# Tuning a nanobody against a DUF4160 domain protein

The target, a DUF4160 domain-containing protein from Pseudomonadota: MVIVYREYGLSVAIFLNDHEPPHVHVFGDRHAKIGLAGADGRPYLISHYKMKRNDVRRAIAIVNEHQIFLLAKWRDFHG

The starting nanobody: QVQLQESGGGLVQAGESLRLSCAASGGTDGIYAMGWFRQAPGKEREFVASIRWRSGKTYAMDFVKGRFTISRDNSKNTLYLQMNSLKPEDTAVYYCAAVVNLSSGRPGDWDVYWGQGTQVTVSS

Here is the predicted structure of the unmutated complex.
């Protein structure tokens, strides 16, 4: 995996051997998988493992704020 | 298909300013966000700043905060980057990018469109 962004103790990573749809992994104490663009164009939660509600909200907010950067990095790695 | 055309690059001295423009045409109704990236020789393309197209909310990397301002004109489908206090390390090809929802609207049906780039060279 490649960590492409960090904020407030959360790390955003792209897995090099991953597949569609475009998504990132956000790591803190626990982790979440977040889709980069849903049907309405917004990032969306795919899944998480025991992540607290506030941390899920923060992870989605970070991904939302950096969406175009993360989509561009996803395309750089996966074409 | 969205087409992006950058302009406004050039050769300037350190401390000077430039304003980059990016005109979007063709299929612009699906534009969700636009942004600026740059690539210096021998380096990876790096994110500079973006703007959510409908709301106007902006995001910029720390290395340009206070010096670069991203903005847009929705009526002209044009993205801008005002670049102040330019430094030699800002020398790069600057690319306009757009995130566009493809006609299906399904997850994974987003794509990023790129312009051809405009060269910015800052001499000391």
């Amino acid at each position: 995996m490649v960590i492409v962004y960090r904020e407030y103790g959360l790390s955003v990573a792209i897995f090099l051997n991953d597949h569609e749809p475009p998504h990132v992994h956000v790591f803190g104490d626990r982790h979440a998988k977040i889709g980069l663009a849903g049907a309405d164009g917004r990032p969306y939660l795919i899944s998480h493992y025991k992540m607290k509600r506030n941390d899920v909200r923060r992870a989605i907010a970070i991904v939302n704020e950096h969406q175009i950067f993360l989509l561009a990095k996803w395309r750089d790695f996966h074409g | 298909q969205v087409q992006l055309q950058e302009s406004g690059g050039g050769l300037v001295q350190a401390g000077e300013s430039l304003r980059l423009s990016c005109a979007a045409s063709g299929g612009t109704d699906g534009i969700y966000a636009m942004g600026w990236f740059r690539q210096a020789p021998g380096k990876e393309r790096e994110f500079v700043a973006s703007i959510r197209w409908r709301s106007g909310k902006t995001y910029a990397m720390d290395f340009v905060k206070g010096r670069f301002t991203i903005s847009r004109d929705n009526s002209k489908n044009t993205l801008y980057l005002q670049m102040n206090s330019l430094k030699p390390e800002d020398t790069a090809v600057y690319y306009c990018a757009a995130v566009v929802n493809l006609s299906s609207g399904r997850p994974g049906d987003w794509d990023v469109y790129w312009g051809q780039g405009t060269q910015v060279t800052v001499s000391s």

The site centred on a helical stretch of the target from Asn64 to Arg75, with the Ala37–Arg42 loop alongside. Numbering is sequential along each chain, not an antibody scheme. All structures and changes in binding here were computed, and none was measured.

Each round made changes to the baseline, meaning the best design so far, which was initially the starting nanobody. Changed residues are always the nanobody's, and their contact partners are the target's.

## The face over the target helix

Round 1. As a variant of the baseline, Arg52→Tyr + Ala97→Ile + Ala98→Glu was predicted to be a weaker binder. Arg52 in CDR2 had hydrogen-bonded to target Asn64, while the CDR3 alanines made little or no contact. The variant could not be placed reliably, so the cause stayed unclear.

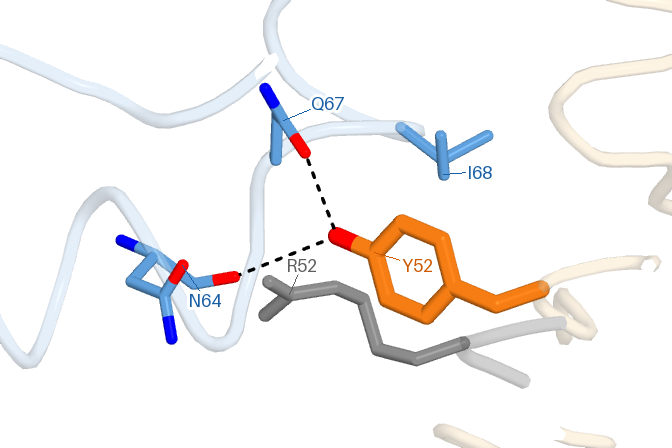
Arg52→Tyr near target Asn64, Gln67 and Ile68, with the old side chain gray, the new one orange and target residues blue. Each close-up shows one of several predicted models, with close polar atoms joined by dashes; a bond that most other predictions lack is treated as absent in the text.

Round 2. Against the baseline, Gly35→Leu + Lys57→Arg + Ala98→Gly was predicted to make a poorer binder. Gly35 in CDR1 had grazed target Ile68, and Lys57 in CDR2 had grazed Glu65. No dependable binding mode emerged, perhaps because leucine needed room that glycine had left free.

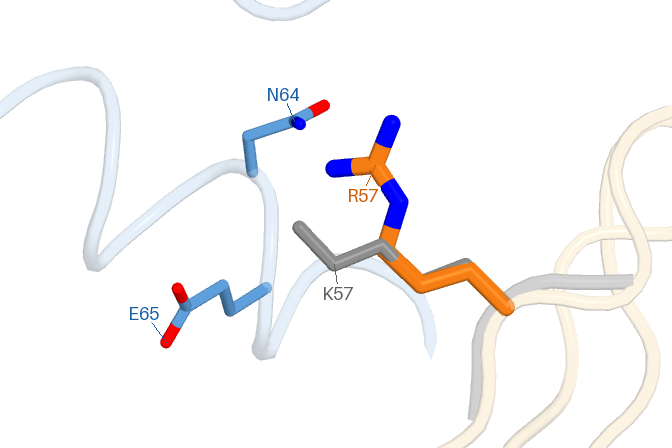
Lys57→Arg, overlaid on the earlier pose, near target Asn64 and Glu65.

Round 3. When Ala33→Thr + Leu102→Thr was introduced, predicted binding improved greatly, and this became the baseline. In CDR1, Thr33 kept alanine's packing against target Ile68 and added a hydrogen bond to Gln67. Threonine offers both a methyl and a hydroxyl, which plausibly suited these neighbours. Position 102 in CDR3 had no lasting contact either way, although its contribution was not tested separately.

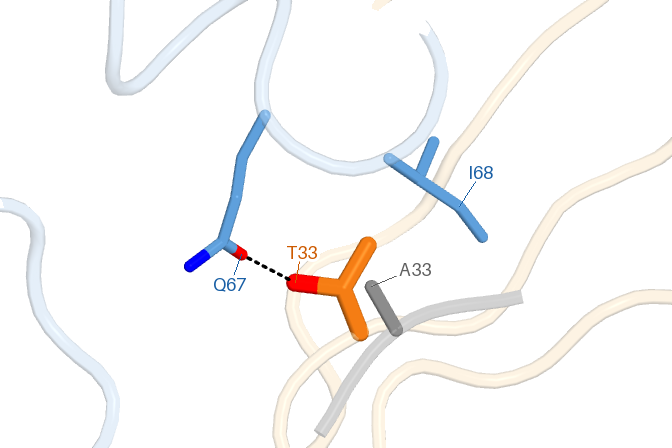
Ala33→Thr beside target Gln67 and Ile68.

Round 4. Spanning CDR2 and CDR3, Arg52→Tyr + Ala98→Val + Pro107→Asn sharply weakened predicted binding. Arg52 had hydrogen-bonded to both the side chain and backbone of target Asn64, Ala98 had brushed Ile68, and Pro107 had rested on Ala39. The variant's pose was uncertain, and replacing Arg52, as in round 1, was one possible cause.

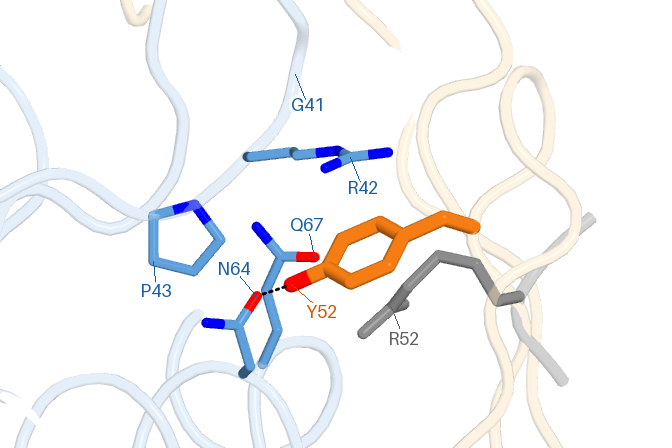
Arg52→Tyr near target Gly41, Arg42, Pro43, Asn64 and Gln67.

Round 5. Gly35→Arg + Asp111→Leu was a much weaker predicted binder than the baseline. It put a long, charged side chain near hydrophobic target Ile68 and removed the carboxylate that had linked CDR3 to Arg75 through a salt bridge. Either could have hurt, and there was no trustworthy complex to inspect.

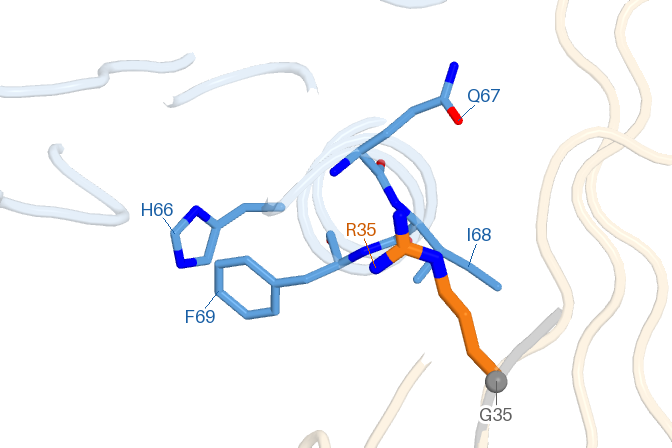
Gly35→Arg, overlaid on the earlier pose, near target His66, Gln67, Ile68 and Phe69.

## The target loop and neighbouring helix

Round 6. Against the baseline, Tyr32→Phe + Gly108→Pro was predicted to give a better binder, and both changes were kept. Phe32 in CDR1 lay against target Gly41, Arg42 and Gln67, just as tyrosine had. Gly108 in CDR3 had only skimmed the target, whereas Pro108 took over the Ala39 contact from Pro107. The backbone of nanobody Trp110 also gained a hydrogen bond to target Arg75. Proline may have steadied CDR3, though the pair shared the credit.

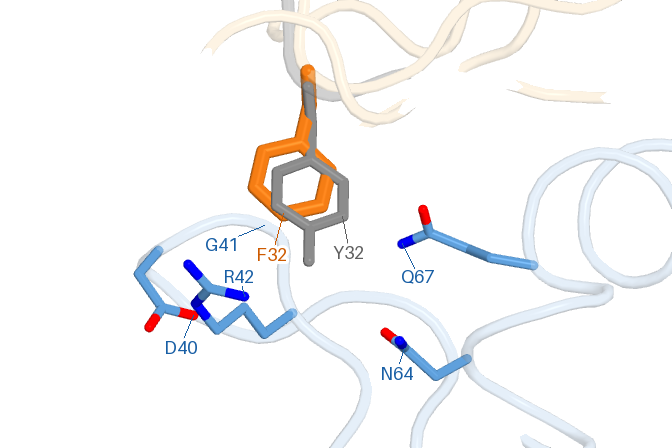
Tyr32→Phe among target Asp40, Gly41, Arg42, Asn64 and Gln67.

Round 7. With Val99→Met + Pro107→Arg + Asp109→Asn introduced into CDR3, predicted binding improved, giving a new baseline. The longer Met99 kept valine's contacts with target Ile68 and Leu71 and also reached Gln67. Asn109 hydrogen-bonded to Arg75, which aspartate had scarcely met, while position 107 stayed out of contact.

Nanobody Val112 gained packing against target Ile68 and Ala72, but Phe32 and Thr33 lost their contacts with Gln67. Fuller coverage of the helix may have outweighed those losses.

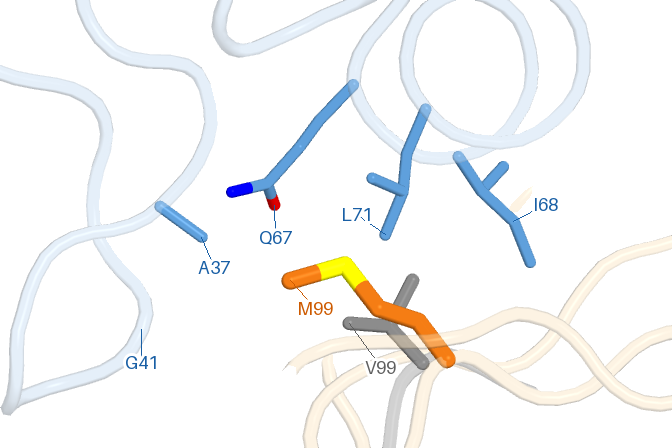
Val99→Met near target Ala37, Gly41, Gln67, Ile68 and Leu71.

Round 8. In CDR1 and CDR2, Phe32→Pro + Ser50→Ala + Tyr59→Gln weakened predicted binding, so the baseline stayed. Pro32 gave up the ring's packing on target Gly41 and Arg42. Gln59 retained a hydrogen bond to His66 but lost Glu65, and position 50 remained marginal. Nanobody Phe47 also came away from target His66 and Ile68. Reduced aromatic packing seemed the likeliest explanation.

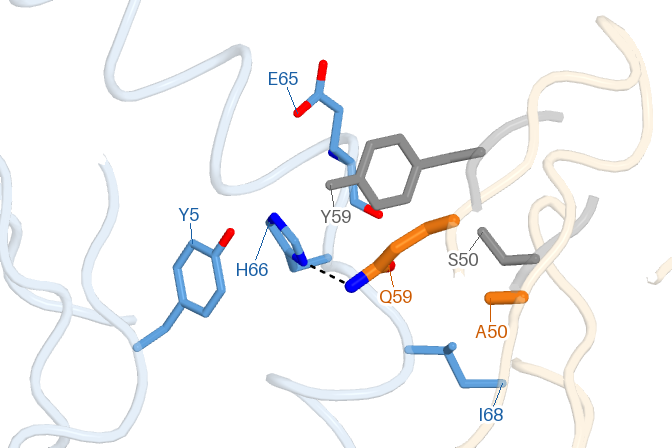
Tyr59→Gln and Ser50→Ala near target Tyr5, Glu65, His66 and Ile68.

## CDR3 near target Arg75, and the periphery

Round 9. As a variant of the baseline, Asp111→Ala + Val112→Met was predicted to bind more weakly. Met112 covered the same target residues as valine, namely Ile68, Leu71 and Ala72, but Ala111 lost both the packing and the salt bridge with Arg75. A new salt bridge from nanobody Arg45 to target Asp76 apparently did not compensate.

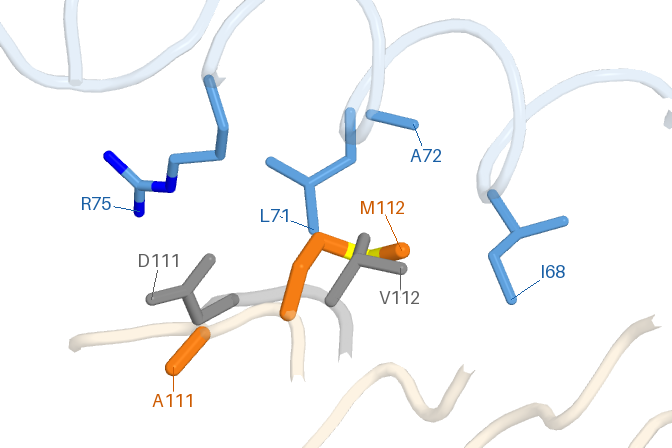
Val112→Met and Asp111→Ala near target Ile68, Leu71, Ala72 and Arg75.

Round 10. Thr58→Ser + Ser103→Gly + Ser104→Gly was predicted to leave the nanobody about as good a binder as the baseline, which was retained. None of these CDR2 and CDR3 positions held a contact before or after, consistent with their tolerating smaller residues.

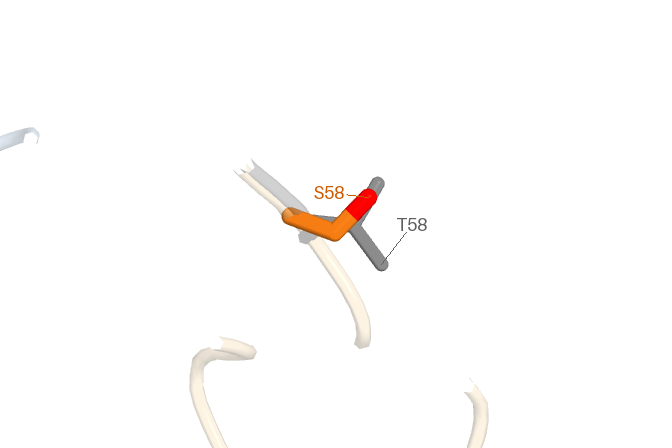
Thr58→Ser, with no target residue close enough to draw.

Round 11. When Phe32→Trp + Asp111→Ser was introduced, predicted binding was essentially unchanged, and neither was kept. Trp32 preserved the packing on target Gly41 and Arg42 and added hydrogen bonds to the Gly41 backbone and Gln67. Ser111 lost the Arg75 salt bridge. A gain at one position may have cancelled a loss at the other.

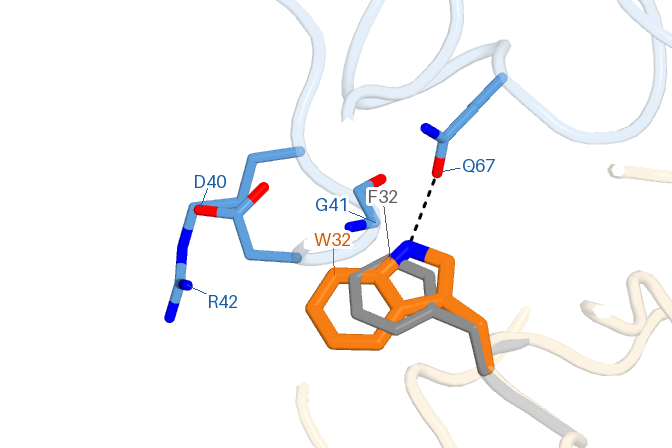
Phe32→Trp among target Asp40, Gly41, Arg42 and Gln67.

## Around target Asn64 and His66

Round 12. Across CDR2 and CDR3, Ser50→Ile + Arg52→Trp + Val112→Tyr greatly weakened predicted binding. Ser50 had been at the fringe of target Glu65 and Ile68, Arg52 had bonded to Asn64 despite lying near the like-charged Arg42, and Val112 had sat against the helix. The bulkier replacements may have crowded this face, but no reliable pose showed how.

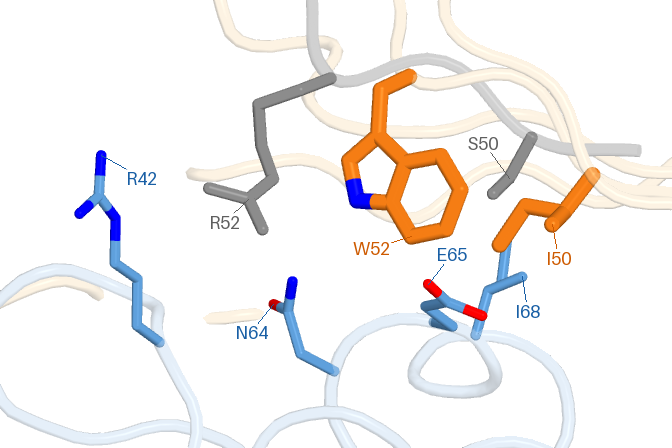
Arg52→Trp and Ser50→Ile near target Arg42, Asn64, Glu65 and Ile68.

Round 13. Compared with the baseline, Gly35→Tyr + Arg52→Trp + Tyr59→Thr was a far weaker predicted binder. It added bulk near target Ile68, replaced the partner of Asn64, and removed the ring that had covered Glu65 and His66. The complex was too uncertain to apportion blame.

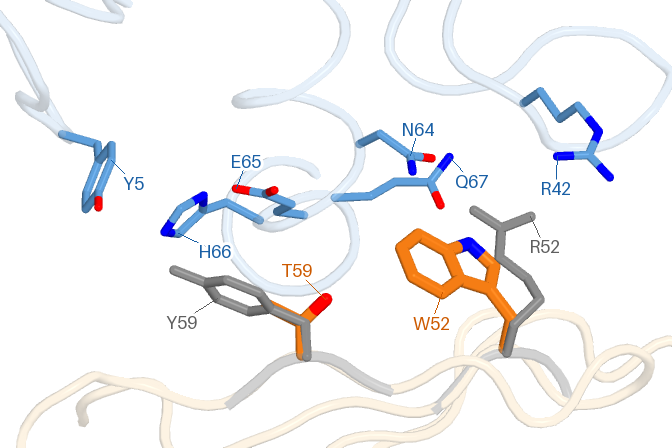
Arg52→Trp and Tyr59→Thr, overlaid on the earlier pose, near target Tyr5, Arg42 and Asn64 through Gln67.

## The rim and centre of the site

Round 14. Against the baseline, Phe32→Tyr + Asn109→Lys was predicted to give an equivalent binder, and it was not adopted. Tyr32 kept target Gly41 but lost Arg42. Lys109 traded the hydrogen bond to Arg75 for a salt bridge with Glu20, while bringing its positive charge near Arg75. These effects may have roughly balanced.

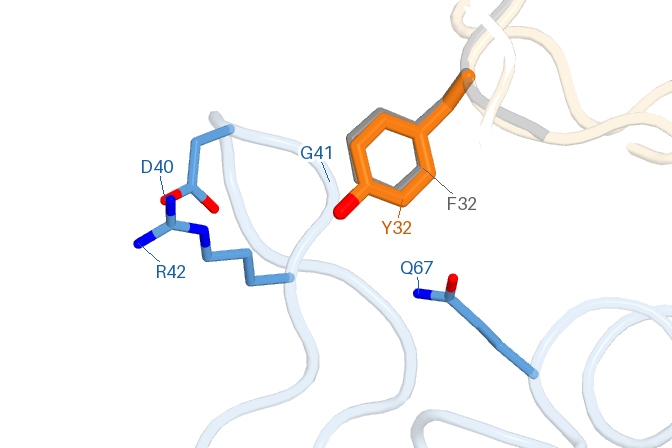
Phe32→Tyr beside target Asp40, Gly41, Arg42 and Gln67.

Round 15. When Tyr59→Trp + Pro108→Asp + Asp111→Pro was introduced, predicted binding fell steeply. Trp59 held target Glu65 but lost His66, Asp108 left Ala39, and Pro111 lost Arg75. The backbone hydrogen bond from nanobody Trp110 to Arg75 went too. Losses at both ends of the site probably added up.

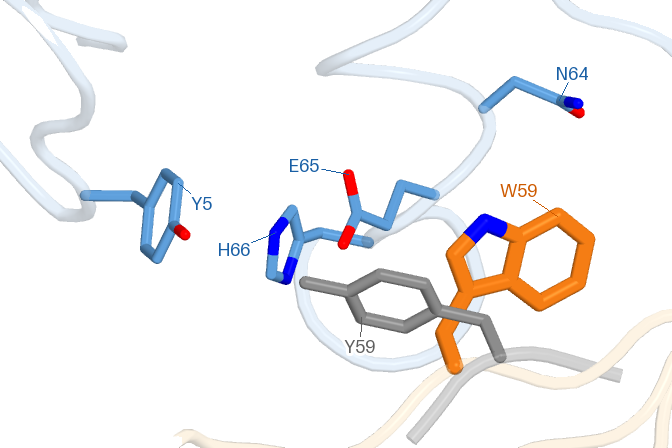
Tyr59→Trp near target Tyr5, Asn64, Glu65 and His66.

Round 16. In CDR1 and CDR3, Thr33→Val + Ser104→Val left predicted binding about the same, and the baseline stood. Valine resembles threonine in shape and likewise packed against target Ile68, while position 104 stayed clear of the target. The hydroxyl of Thr33 had lost its Gln67 partner in round 7, which may explain why it was dispensable.

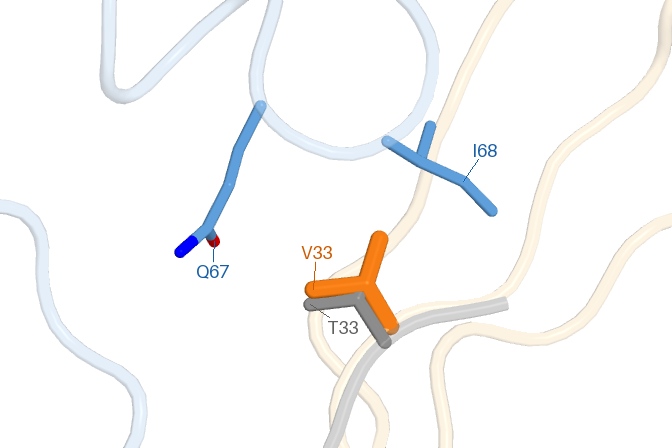
Thr33→Val beside target Gln67 and Ile68.

Round 17. As a variant of the baseline, Thr33→Val + Ala97→Tyr was predicted to bind far more weakly. It had no convincing pose. Since Val33 had just been tolerated, suspicion fell on Tyr97, a large ring replacing a methyl group at the edge of target Ile68.

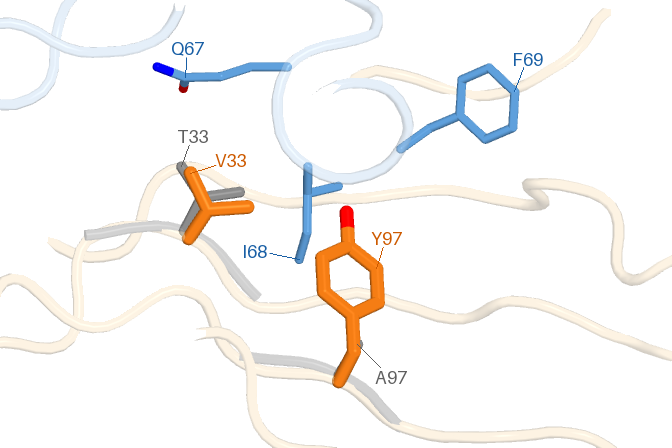
Thr33→Val and Ala97→Tyr, overlaid on the earlier pose, near target Gln67, Ile68 and Phe69.

Round 18. Against the baseline, Pro108→Trp + Trp110→Phe was predicted to make a poorer binder. Trp108 lost the contact with target Ala39. Phe110 still lay on Ala37 and Gly41, but the hydrogen bonds to the Gly38 backbone and to Arg75 disappeared. Phenylalanine lacks the indole NH, which probably accounted for the Gly38 loss.

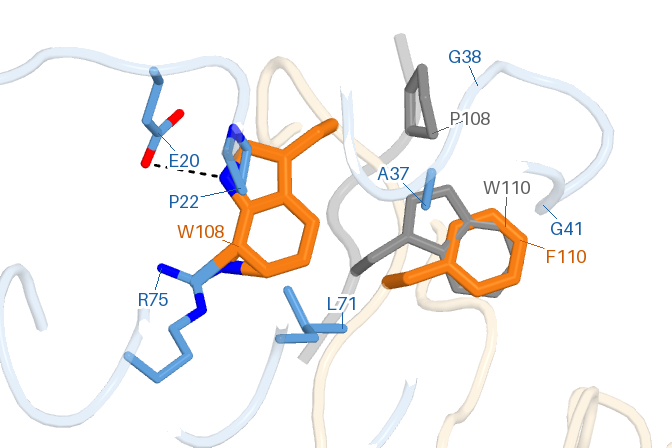
Trp110→Phe and Pro108→Trp near target Glu20, Pro22, Ala37, Gly38, Gly41, Leu71 and Arg75.

Round 19. With Tyr59→Gln + Asp111→Ser introduced, predicted binding weakened, and both were dropped. Gln59 touched target Glu65 but lost His66, and Ser111 lost Arg75. Nanobody Phe47 and Met99 also lost contact with target Ile68. Unlike in round 11, there was no Trp32 that might have offset the missing salt bridge.

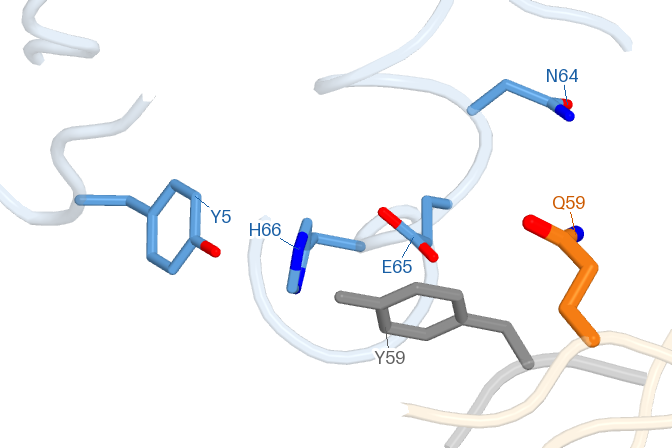
Tyr59→Gln near target Tyr5, Asn64, Glu65 and His66.

## What this target wants from a binder

The best design came from round 7 and carried Tyr32→Phe + Ala33→Thr + Val99→Met + Leu102→Thr + Pro107→Arg + Gly108→Pro + Asp109→Asn. It was predicted to bind far better than the starting nanobody, with a confidently modelled interface.

Its sequence: QVQLQESGGGLVQAGESLRLSCAASGGTDGIFTMGWFRQAPGKEREFVASIRWRSGKTYAMDFVKGRFTISRDNSKNTLYLQMNSLKPEDTAVYYCAAMVNTSSGRRPNWDVYWGQGTQVTVSS

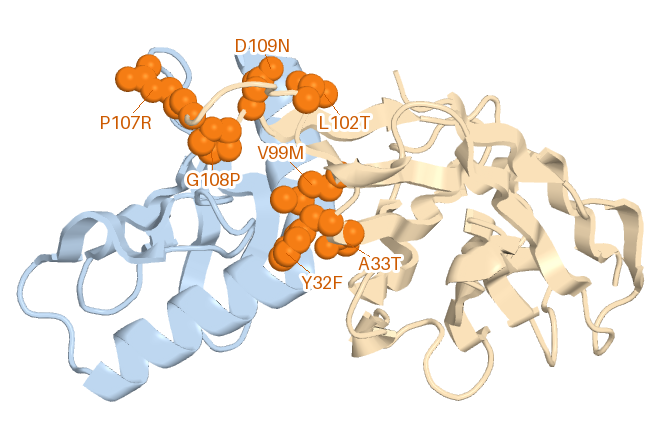
The final complex, with the target pale blue, the nanobody pale orange and side chains that differ from the start as orange spheres.

The predictions favoured hydrophobic coverage of target Ile68, Phe69, Leu71 and Ala72. This came from nanobody Met99, Val112, a compact threonine or valine at 33, and framework Phe37, Phe47 and Trp114. Over the target loop, they favoured an aromatic residue at nanobody position 32, with Pro108 and Trp110.

Around that core, the preferred polar partners were nanobody Arg52 for target Asn64, Tyr59 for His66, and Asp111 for Arg75. Asn109 also bonded to Arg75 but appeared replaceable, and the untested framework Glu44 paired with target Lys73.

The predictions disfavoured bulk at nanobody positions 35 and 97, aromatic replacements for Arg52, and loss of Tyr59. Giving up the Asp111 salt bridge was tolerated only alongside Trp32. Because changes always came in groups, these preferences remain inferences rather than isolated effects.